The target is a DUF86 domain-containing protein from Archaea: MADERVVAVKLEQIEQYHGELIEKRESLSRREFLGSTTEQRAVERMFENAIQASADLAQHVATRDFAYDGNTSKEAVRILCEHAVIDDETMMTLVTAIGFRNVLAHEYGRIDPEEVYETLRTGLDVYDSYSRQIAEWVRDSK

The starting design is an 82-residue minibinder: MDKKKYEFLLDLLEDVLEDAEYLAKKFPDSKEFAEDLKDAKEVYEKFKSKGGDLEGAKEFYENDPRVKKLLDKLSGVKEKAQ

Predicted structure:
């Protein structure tokens, strides 16, 4: 069974990184973001952090509660959805986010800054939805 | 396009194909996901077949509209071929 202390720590991390992304979304115009490599890298790092914490949480729950024995975070997220821990929309958005993070982390990976900015504008809701669904699931199954 | 970049992009398109396979299986009545799977298969096989012609592979990746569509939808972003 999932360790409630690990779940709580990961939820807190996700909330923190989501808040950092929200702050950047509210403080940066499109022009400022596209004109600043420093801001681009900061936002990319914040996405990597948020996505990694989300993926780690999915891996922990899938391994401990659903006997997942694999190594991919996409499959862990899918398993959470198959067991109704998270809904279809959250699963699909998170799997896409993990793909985005995998490109950011790769030595040869480079994402168009305009796409990073669009994700900053419209792609942040998943972190709140995911955290809420995990917290509700933990409450309801204990 | 160098060979290491080609191999990275081929792996990326394979991941997209796997995502499309999952969604088509999970939602078998979706015409959208069935079409995405068809496109992902064709894009992956076409790009893979160009392993002996890396400039042709780059041109295909950059210009085929299905590549951008699939990466935007299933990977969240399109990676440049350079």
């Amino acid at each position: 069974m999932a360790d409630e202390r690990v779940v709580a720590v990961k939820l807190e991390q996700i909330e923190q990184y989501h808040g950092e992304l929200i702050e950047k979304r509210e403080s940066l115009s499109r022009r400022e973001f596209l004109g600043s490599t420093t801001e681009q890298r900061a936002v990319e790092r914040m996405f990597e952090n948020a996505i990694q914490a989300s993926a780690d949480l999915a891996q922990h729950v899938a391994t401990r509660d659903f006997a997942y024995d694999g190594n991919t975070s996409k499959e862990a997220v899918r398993i959470l959805c198959e067991h109704a821990v998270i809904d279809d929309e959250t699963m699909m958005t998170l799997v896409t986010a993990i793909g985005f993070r995998n490109v950011l982390a790769h030595e040869y990976g480079r994402i168009d800054p305009e796409e990073v900015y669009e994700t900053l504008r419209t792609g942040l809701d998943v972190y709140d939805s995911y955290s809420r669904q995990i917290a509700e699931w933990v409450r309801d199954s204990k | 396009m160098d060979k290491k970049k080609y191999e990275f992009l081929l792996d990326l398109l394979e991941d997209v194909l796997e995502d499309a396979e999952y969604l088509a299986k999970k939602f078998p009545d979706s015409k959208e996901f069935a079409e995405d799977l068809k496109d992902a298969k064709e894009v992956y096989e076409k790009f893979k077949s160009k392993g002996g012609d890396l400039e042709g592979a780059k041109e295909f990746y950059e210009n085929d509209p299905r590549v951008k569509k699939l990466l935007d939808k299933l990977s969240g972003v399109k990676e440049k071929a350079q």

The site on the target is mostly helical. Its largely nonpolar middle includes Met91, Met92, Thr96, Phe100 and Val103. To one side lie the charged Lys74, Arg78, Glu82 and Asp88, and to the other His106, a loop around Arg110, and Glu115. Every structure and binding outcome here is computed rather than measured.

## L12F, G76S and V77L

How do L12F, G76S and V77L affect recognition of the target? Predicted recognition suffers badly. In the starting design, binder Val77 rests against target Ile111 and Glu115, while binder Leu12 and Gly76 only graze the surface. All three edits add bulk, but no reliable bound structure emerges to show which is responsible.

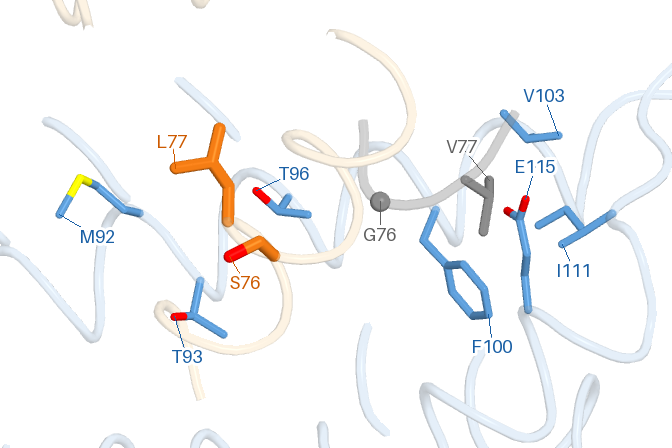
V77L and G76S overlaid on the earlier pose near target Thr96, Phe100 and Ile111, with old side chains gray, new ones orange and target residues blue. In every panel, a dashed line is a polar contact in that particular model; only those that persist from model to model count as bonds in the text.

## K26I and K78L

Would K26I and K78L be worth keeping? No, predicted binding falls steeply, and the binder's placement becomes uncertain. Binder Lys26 starts with a salt bridge to target Asp88, and binder Lys78 brushes target Glu115. Removing positive charge beside these acids is a plausible cost.

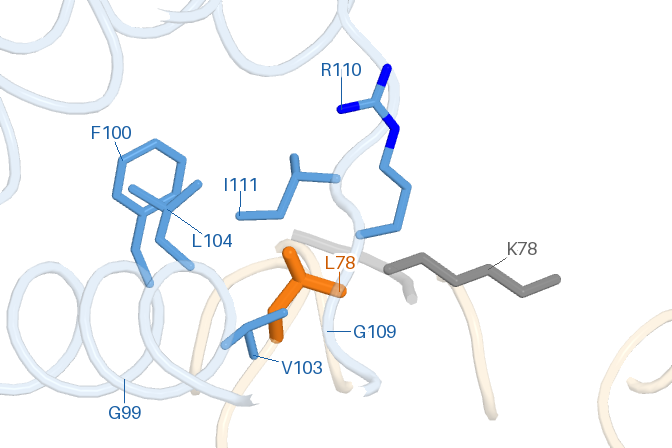
K78L overlaid on the earlier pose near target Phe100, Val103 and Ile111.

## Y22N and S75I

Are Y22N and S75I bad news for binding? Yes, the prediction is far worse, with no dependable pose. Binder Tyr22 lies against target Arg78 and Met91 and hydrogen-bonds to Glu82, a reach asparagine probably lacks. Binder Ser75 shares a backbone hydrogen bond with target Phe100, so either edit could matter.

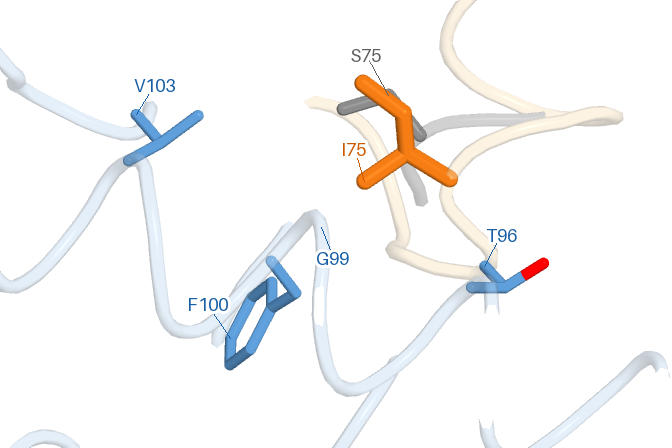
S75I overlaid on the earlier pose near target Thr96, Gly99 and Phe100.

## D19E

What does D19E do to recognition? It is predicted to weaken greatly. Binder Asp19, on the first helix, forms salt bridges with target Lys74 and Arg78. Glutamate keeps the charge but yields no convincing complex, suggesting that side-chain length matters here.

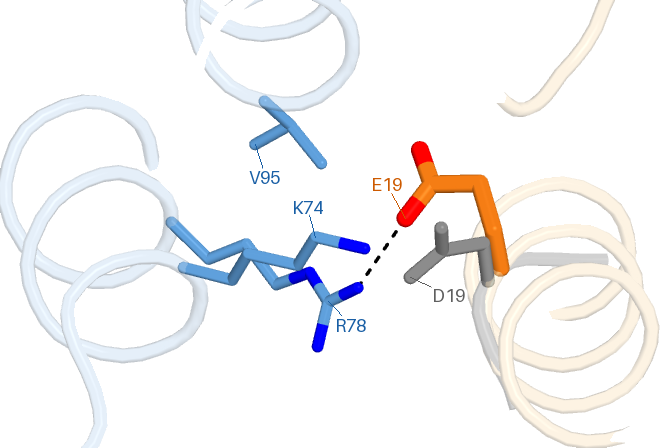
D19E beside target Lys74, Arg78 and Val95.

## F8Y

Does F8Y earn a place? No, computed binding drops sharply. Binder Phe8 nestles against target His106, Tyr108 and Gly109. Tyrosine adds only a hydroxyl, which may be hard to fit or bury there, though the design has no trustworthy pose to confirm this.

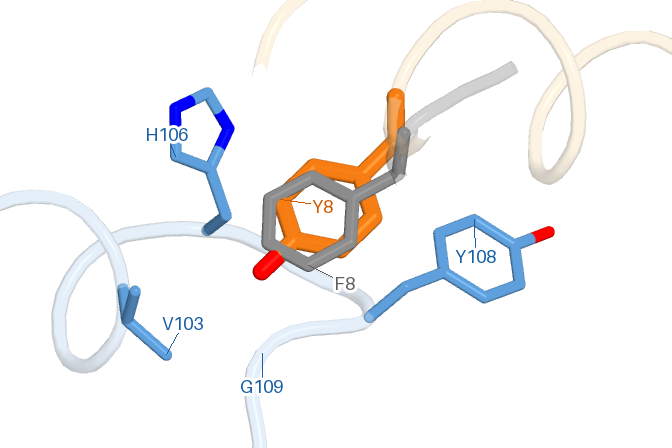
F8Y beside target Val103, His106, Tyr108 and Gly109.

## F8H, K26H and F27N

Do F8H, K26H and F27N spell trouble? Yes, modelled binding is much poorer, and no clear placement emerges. The edits replace the binder's ring against target His106 and both its partners for target Asp88, Lys26 and Phe27. Packing and charge pairing may both suffer.

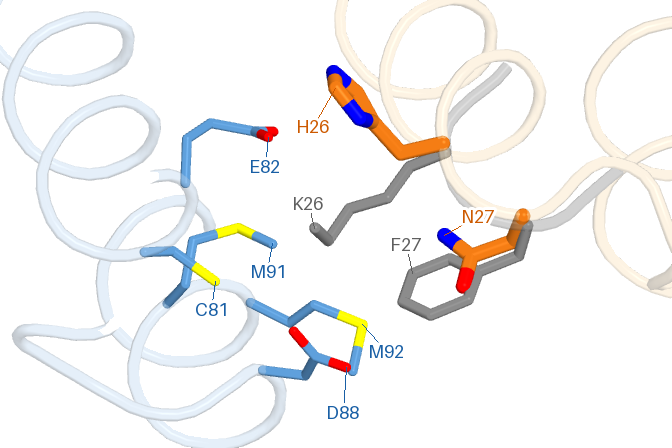
K26H and F27N overlaid on the earlier pose near target Asp88, Met91 and Met92.

## D19G

How does recognition respond to D19G? It suffers heavily in the prediction, leaving the pose unresolved. Glycine has no side chain to pair with target Lys74 and Arg78, and it may also loosen the binder's helix.

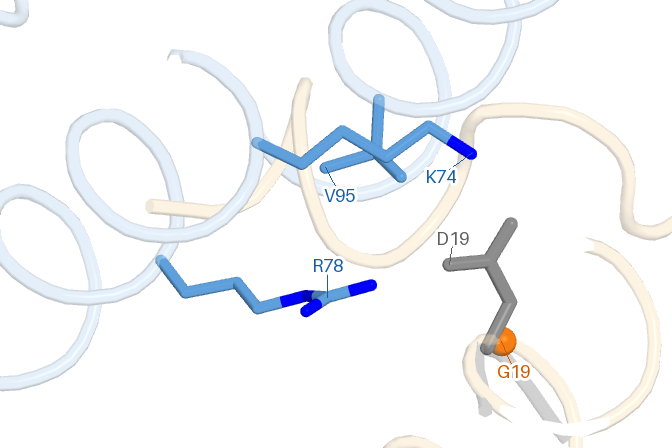
D19G overlaid on the earlier pose near target Lys74 and Arg78.

## D19Y, F27R and V77H

Should D19Y, F27R and V77H be adopted? No, expected binding is far weaker. The binder gives up the acid facing target Lys74 and Arg78, along with nonpolar side chains against target Asp88 and Ile111. No credible complex emerges, and the effects cannot be separated. The starting design is still the running best.

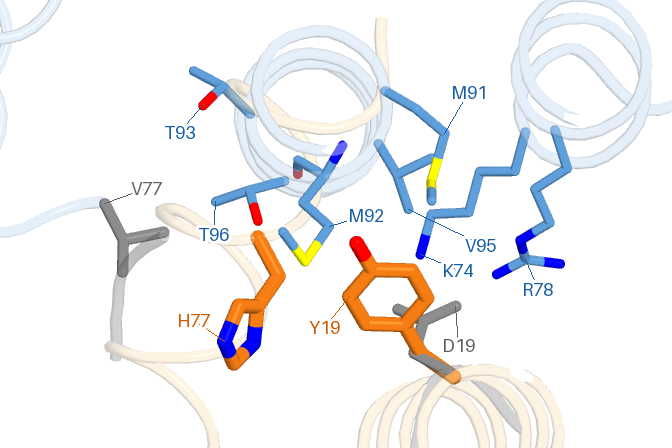
D19Y and V77H overlaid on the earlier pose near target Lys74, Arg78 and Thr96.

## K5L, D72K and E79V

Are K5L, D72K and E79V bad news? No, they are very good news for predicted binding. Binder Asp72 puts a negative charge near target Glu115, whereas Lys72 forms a salt bridge with it. Binder Leu5 still touches target Tyr108, without lysine's hydrogen bond, and binder Val79 skims target Val103 and Arg110. Binder Lys78 also gains a salt bridge to target Asp112.

Turning repulsion into attraction is an appealing explanation, but no design tests it alone. All three edits carry forward in the new running best.

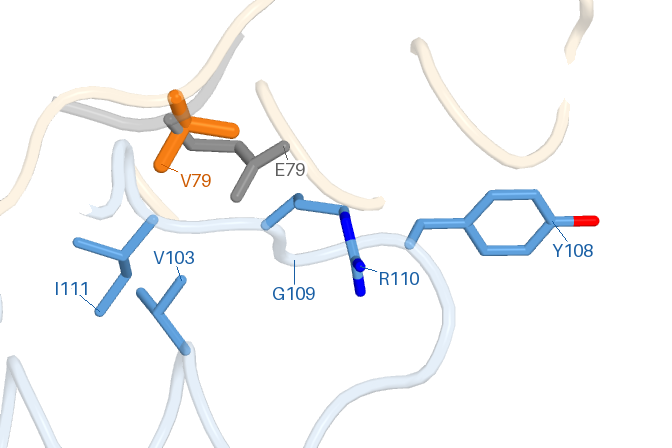
E79V beside target Val103, Arg110 and Ile111.

## L23I and F27I

What effect do L23I and F27I have on recognition? Computed recognition falls a long way. Binder residue 23 still meets target Met92, but Ile27 loses the ring's contact with target Asp88. Binder Leu12 also leaves target Val103, while binder Asp15 gains a salt bridge to target Lys74. These branched side chains may shift how the first helix sits.

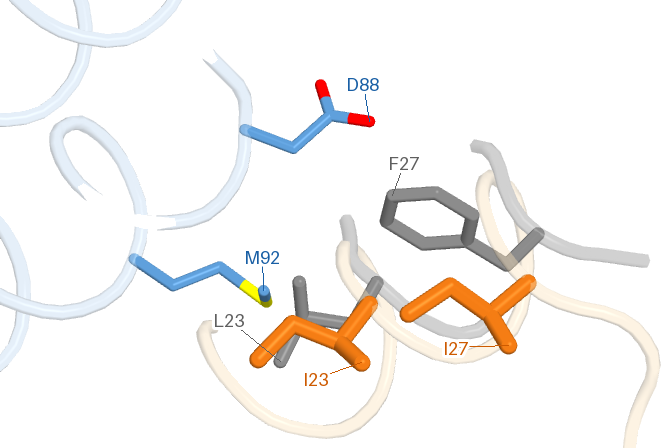
L23I and F27I beside target Asp88 and Met92.

## L74Y

Is L74Y worth keeping? Yes, predicted binding improves, and this becomes the running best. Binder Tyr74 itself only grazes target Thr96, whose hydrogen bond moves from the binder's backbone at 74 to Lys73. Binder Lys80 gains a backbone hydrogen bond with target Arg110, and binder Val77 meets target Glu115, though a few other contacts lapse. The benefit may come indirectly, from reseating the binder's tail.

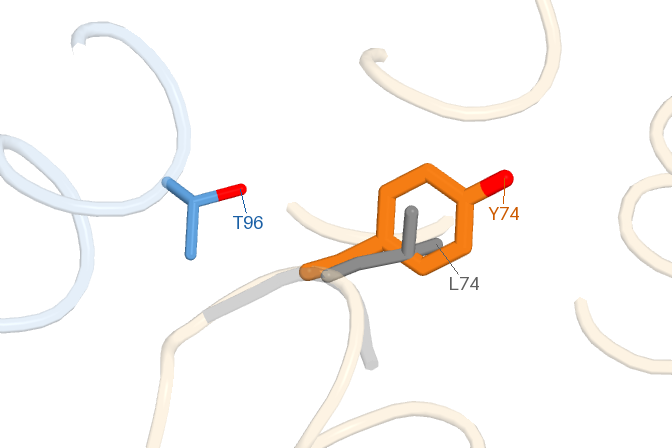
L74Y beside target Thr96.

## Y22E and K72E

Do Y22E and K72E hurt binding? Yes, severely in the prediction, which finds no reliable pose. Binder Tyr22 hydrogen-bonds to target Glu82, and binder Lys72 pairs with target Glu115. Each edit puts an acid where an acid's partner belongs, so repulsion is a likely cause.

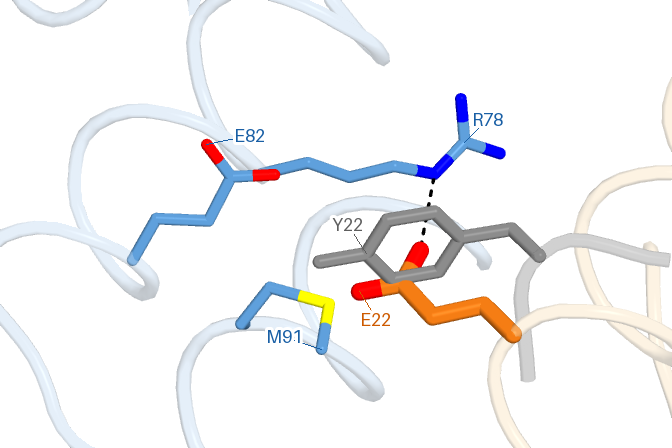
Y22E beside target Arg78, Glu82 and Met91.

## L5Q

How does L5Q change recognition? Modelled recognition declines. In the running best, binder Leu5 leans on target Arg110, while Gln5 merely brushes target Tyr108. The binder's tail also loses backbone hydrogen bonds to target Thr96 and Arg110. Leucine may be the better match for the nonpolar stem of that arginine.

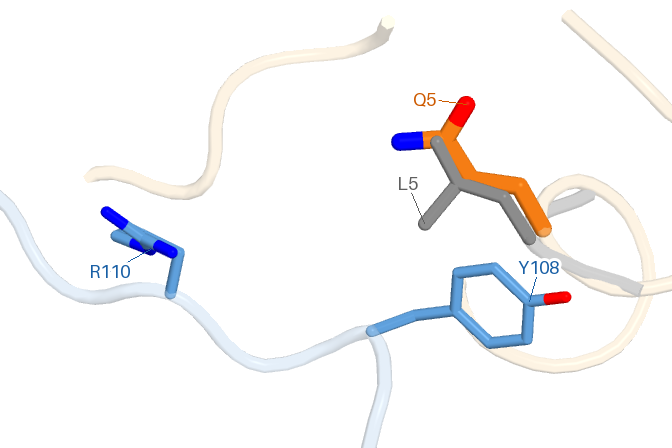
L5Q beside target Tyr108 and Arg110.

## F33I

Would F33I be a useful addition? No, binding is predicted to weaken. Binder Phe33, on the second helix, just reaches target Met92, and isoleucine makes no lasting contact. Binder Lys73 also loses its hydrogen bond to target Thr96. These small changes explain little, though the ring might also support the binder's own fold.

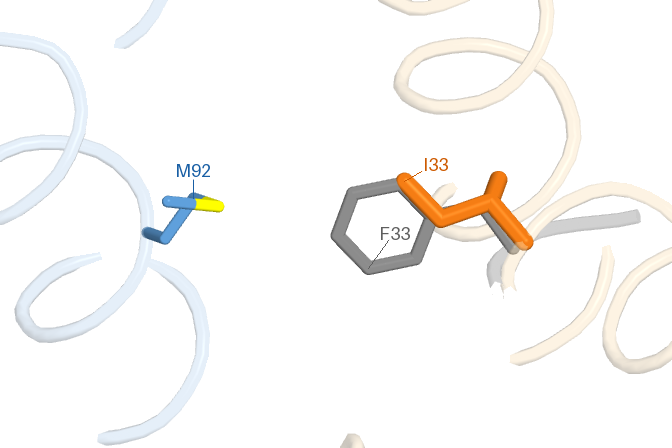
F33I near target Met92.

## S75V and G76L

Are S75V and G76L a setback? No, computed binding improves, and both join the running best. Where glycine hardly touches, binder Leu76 settles against target Thr96 and Phe100. Binder Val75 makes only light contact and lacks serine's backbone hydrogen bond to target Phe100, while binder Phe33 closes onto target Met92. Better coverage of the nonpolar middle probably outweighs the lost hydrogen bonding.

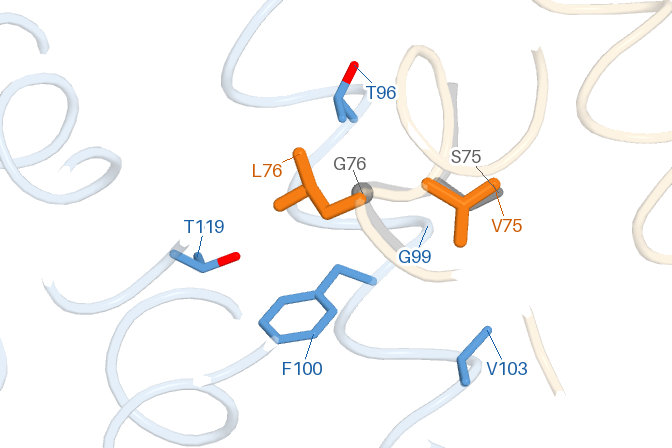
G76L and S75V beside target Thr96, Phe100 and Val103.

## L5K, K72H and L76M

What do L5K, K72H and L76M mean for recognition? Predicted recognition looks essentially the same, so the running best stands. Binder Lys5 trades target Arg110 for a hydrogen bond and packing with Tyr108. Binder His72 hydrogen-bonds to target Glu115 in place of the salt bridge, and binder Met76 covers target Thr96, Ala97 and Phe100. Each edit may be tolerated, or gains may offset losses.

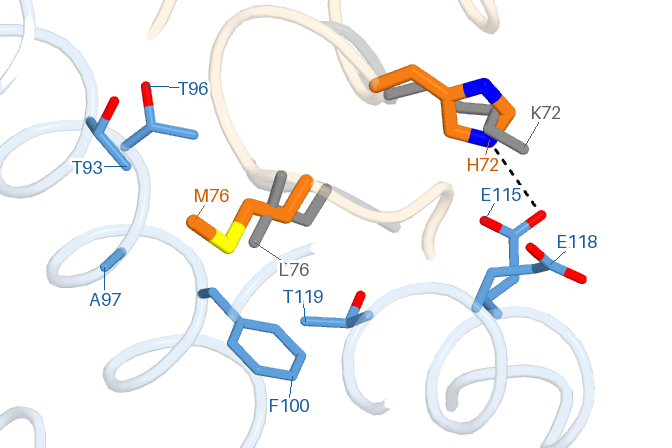
L76M and K72H beside target Thr96, Phe100 and Glu115.

## F8Y, Y22E and V79F

Would F8Y, Y22E and V79F be worth adopting? No, expected binding declines sharply. Binder residue 8 keeps target His106 but trades Val103 for Tyr108. Binder Glu22 retains target Arg78 while losing Met91 and Glu82, and binder Phe79 loses valine's contacts with target Val103 and Arg110. Reduced packing probably contributes, and F8Y alone is already costly in the starting design.

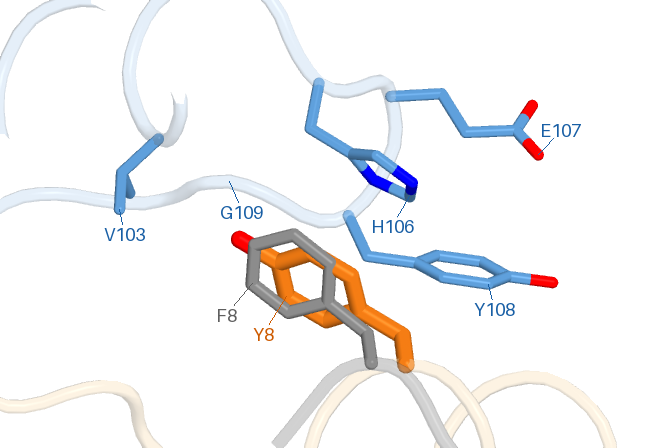
F8Y beside target Val103, His106 and Tyr108.

## What the predictions favor

The best design overall carries K5L, D72K, L74Y, S75V, G76L and E79V, and is predicted to bind far better than the start: MDKKLYEFLLDLLEDVLEDAEYLAKKFPDSKEFAEDLKDAKEVYEKFKSKGGDLEGAKEFYENDPRVKKLLKKYVLVKVKAQ

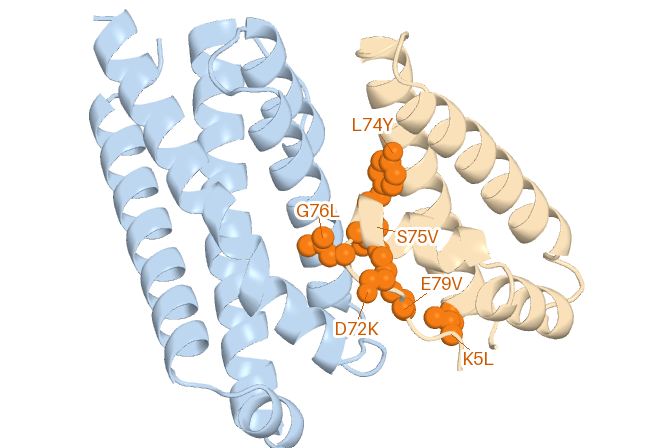
The final complex, with the target pale blue, the binder pale orange and side chains that differ from the start as orange spheres.

Along the binder's first helix, the predictions favor phenylalanine at 8 against target Val103 and His106, aspartate at 19 for target Lys74 and Arg78, and leucine over glutamine at 5. On the second helix, they prefer phenylalanine to isoleucine at 33. Combined edits give less direct support for binder Tyr22 reaching target Glu82, Leu23 on target Met92, and Lys26 and Phe27 beside target Asp88.

Toward the binder's tail, they favor tyrosine at 74 and, again from combined edits, a positive or hydrogen-bonding side chain at 72 for target Glu115. Nonpolar side chains at 75, 76, 77 and 79 suit the target's patch around Thr96, Phe100 and Val103. The things to avoid are acids facing the target's acids, and even apparently conservative edits at binder Phe8 and Asp19.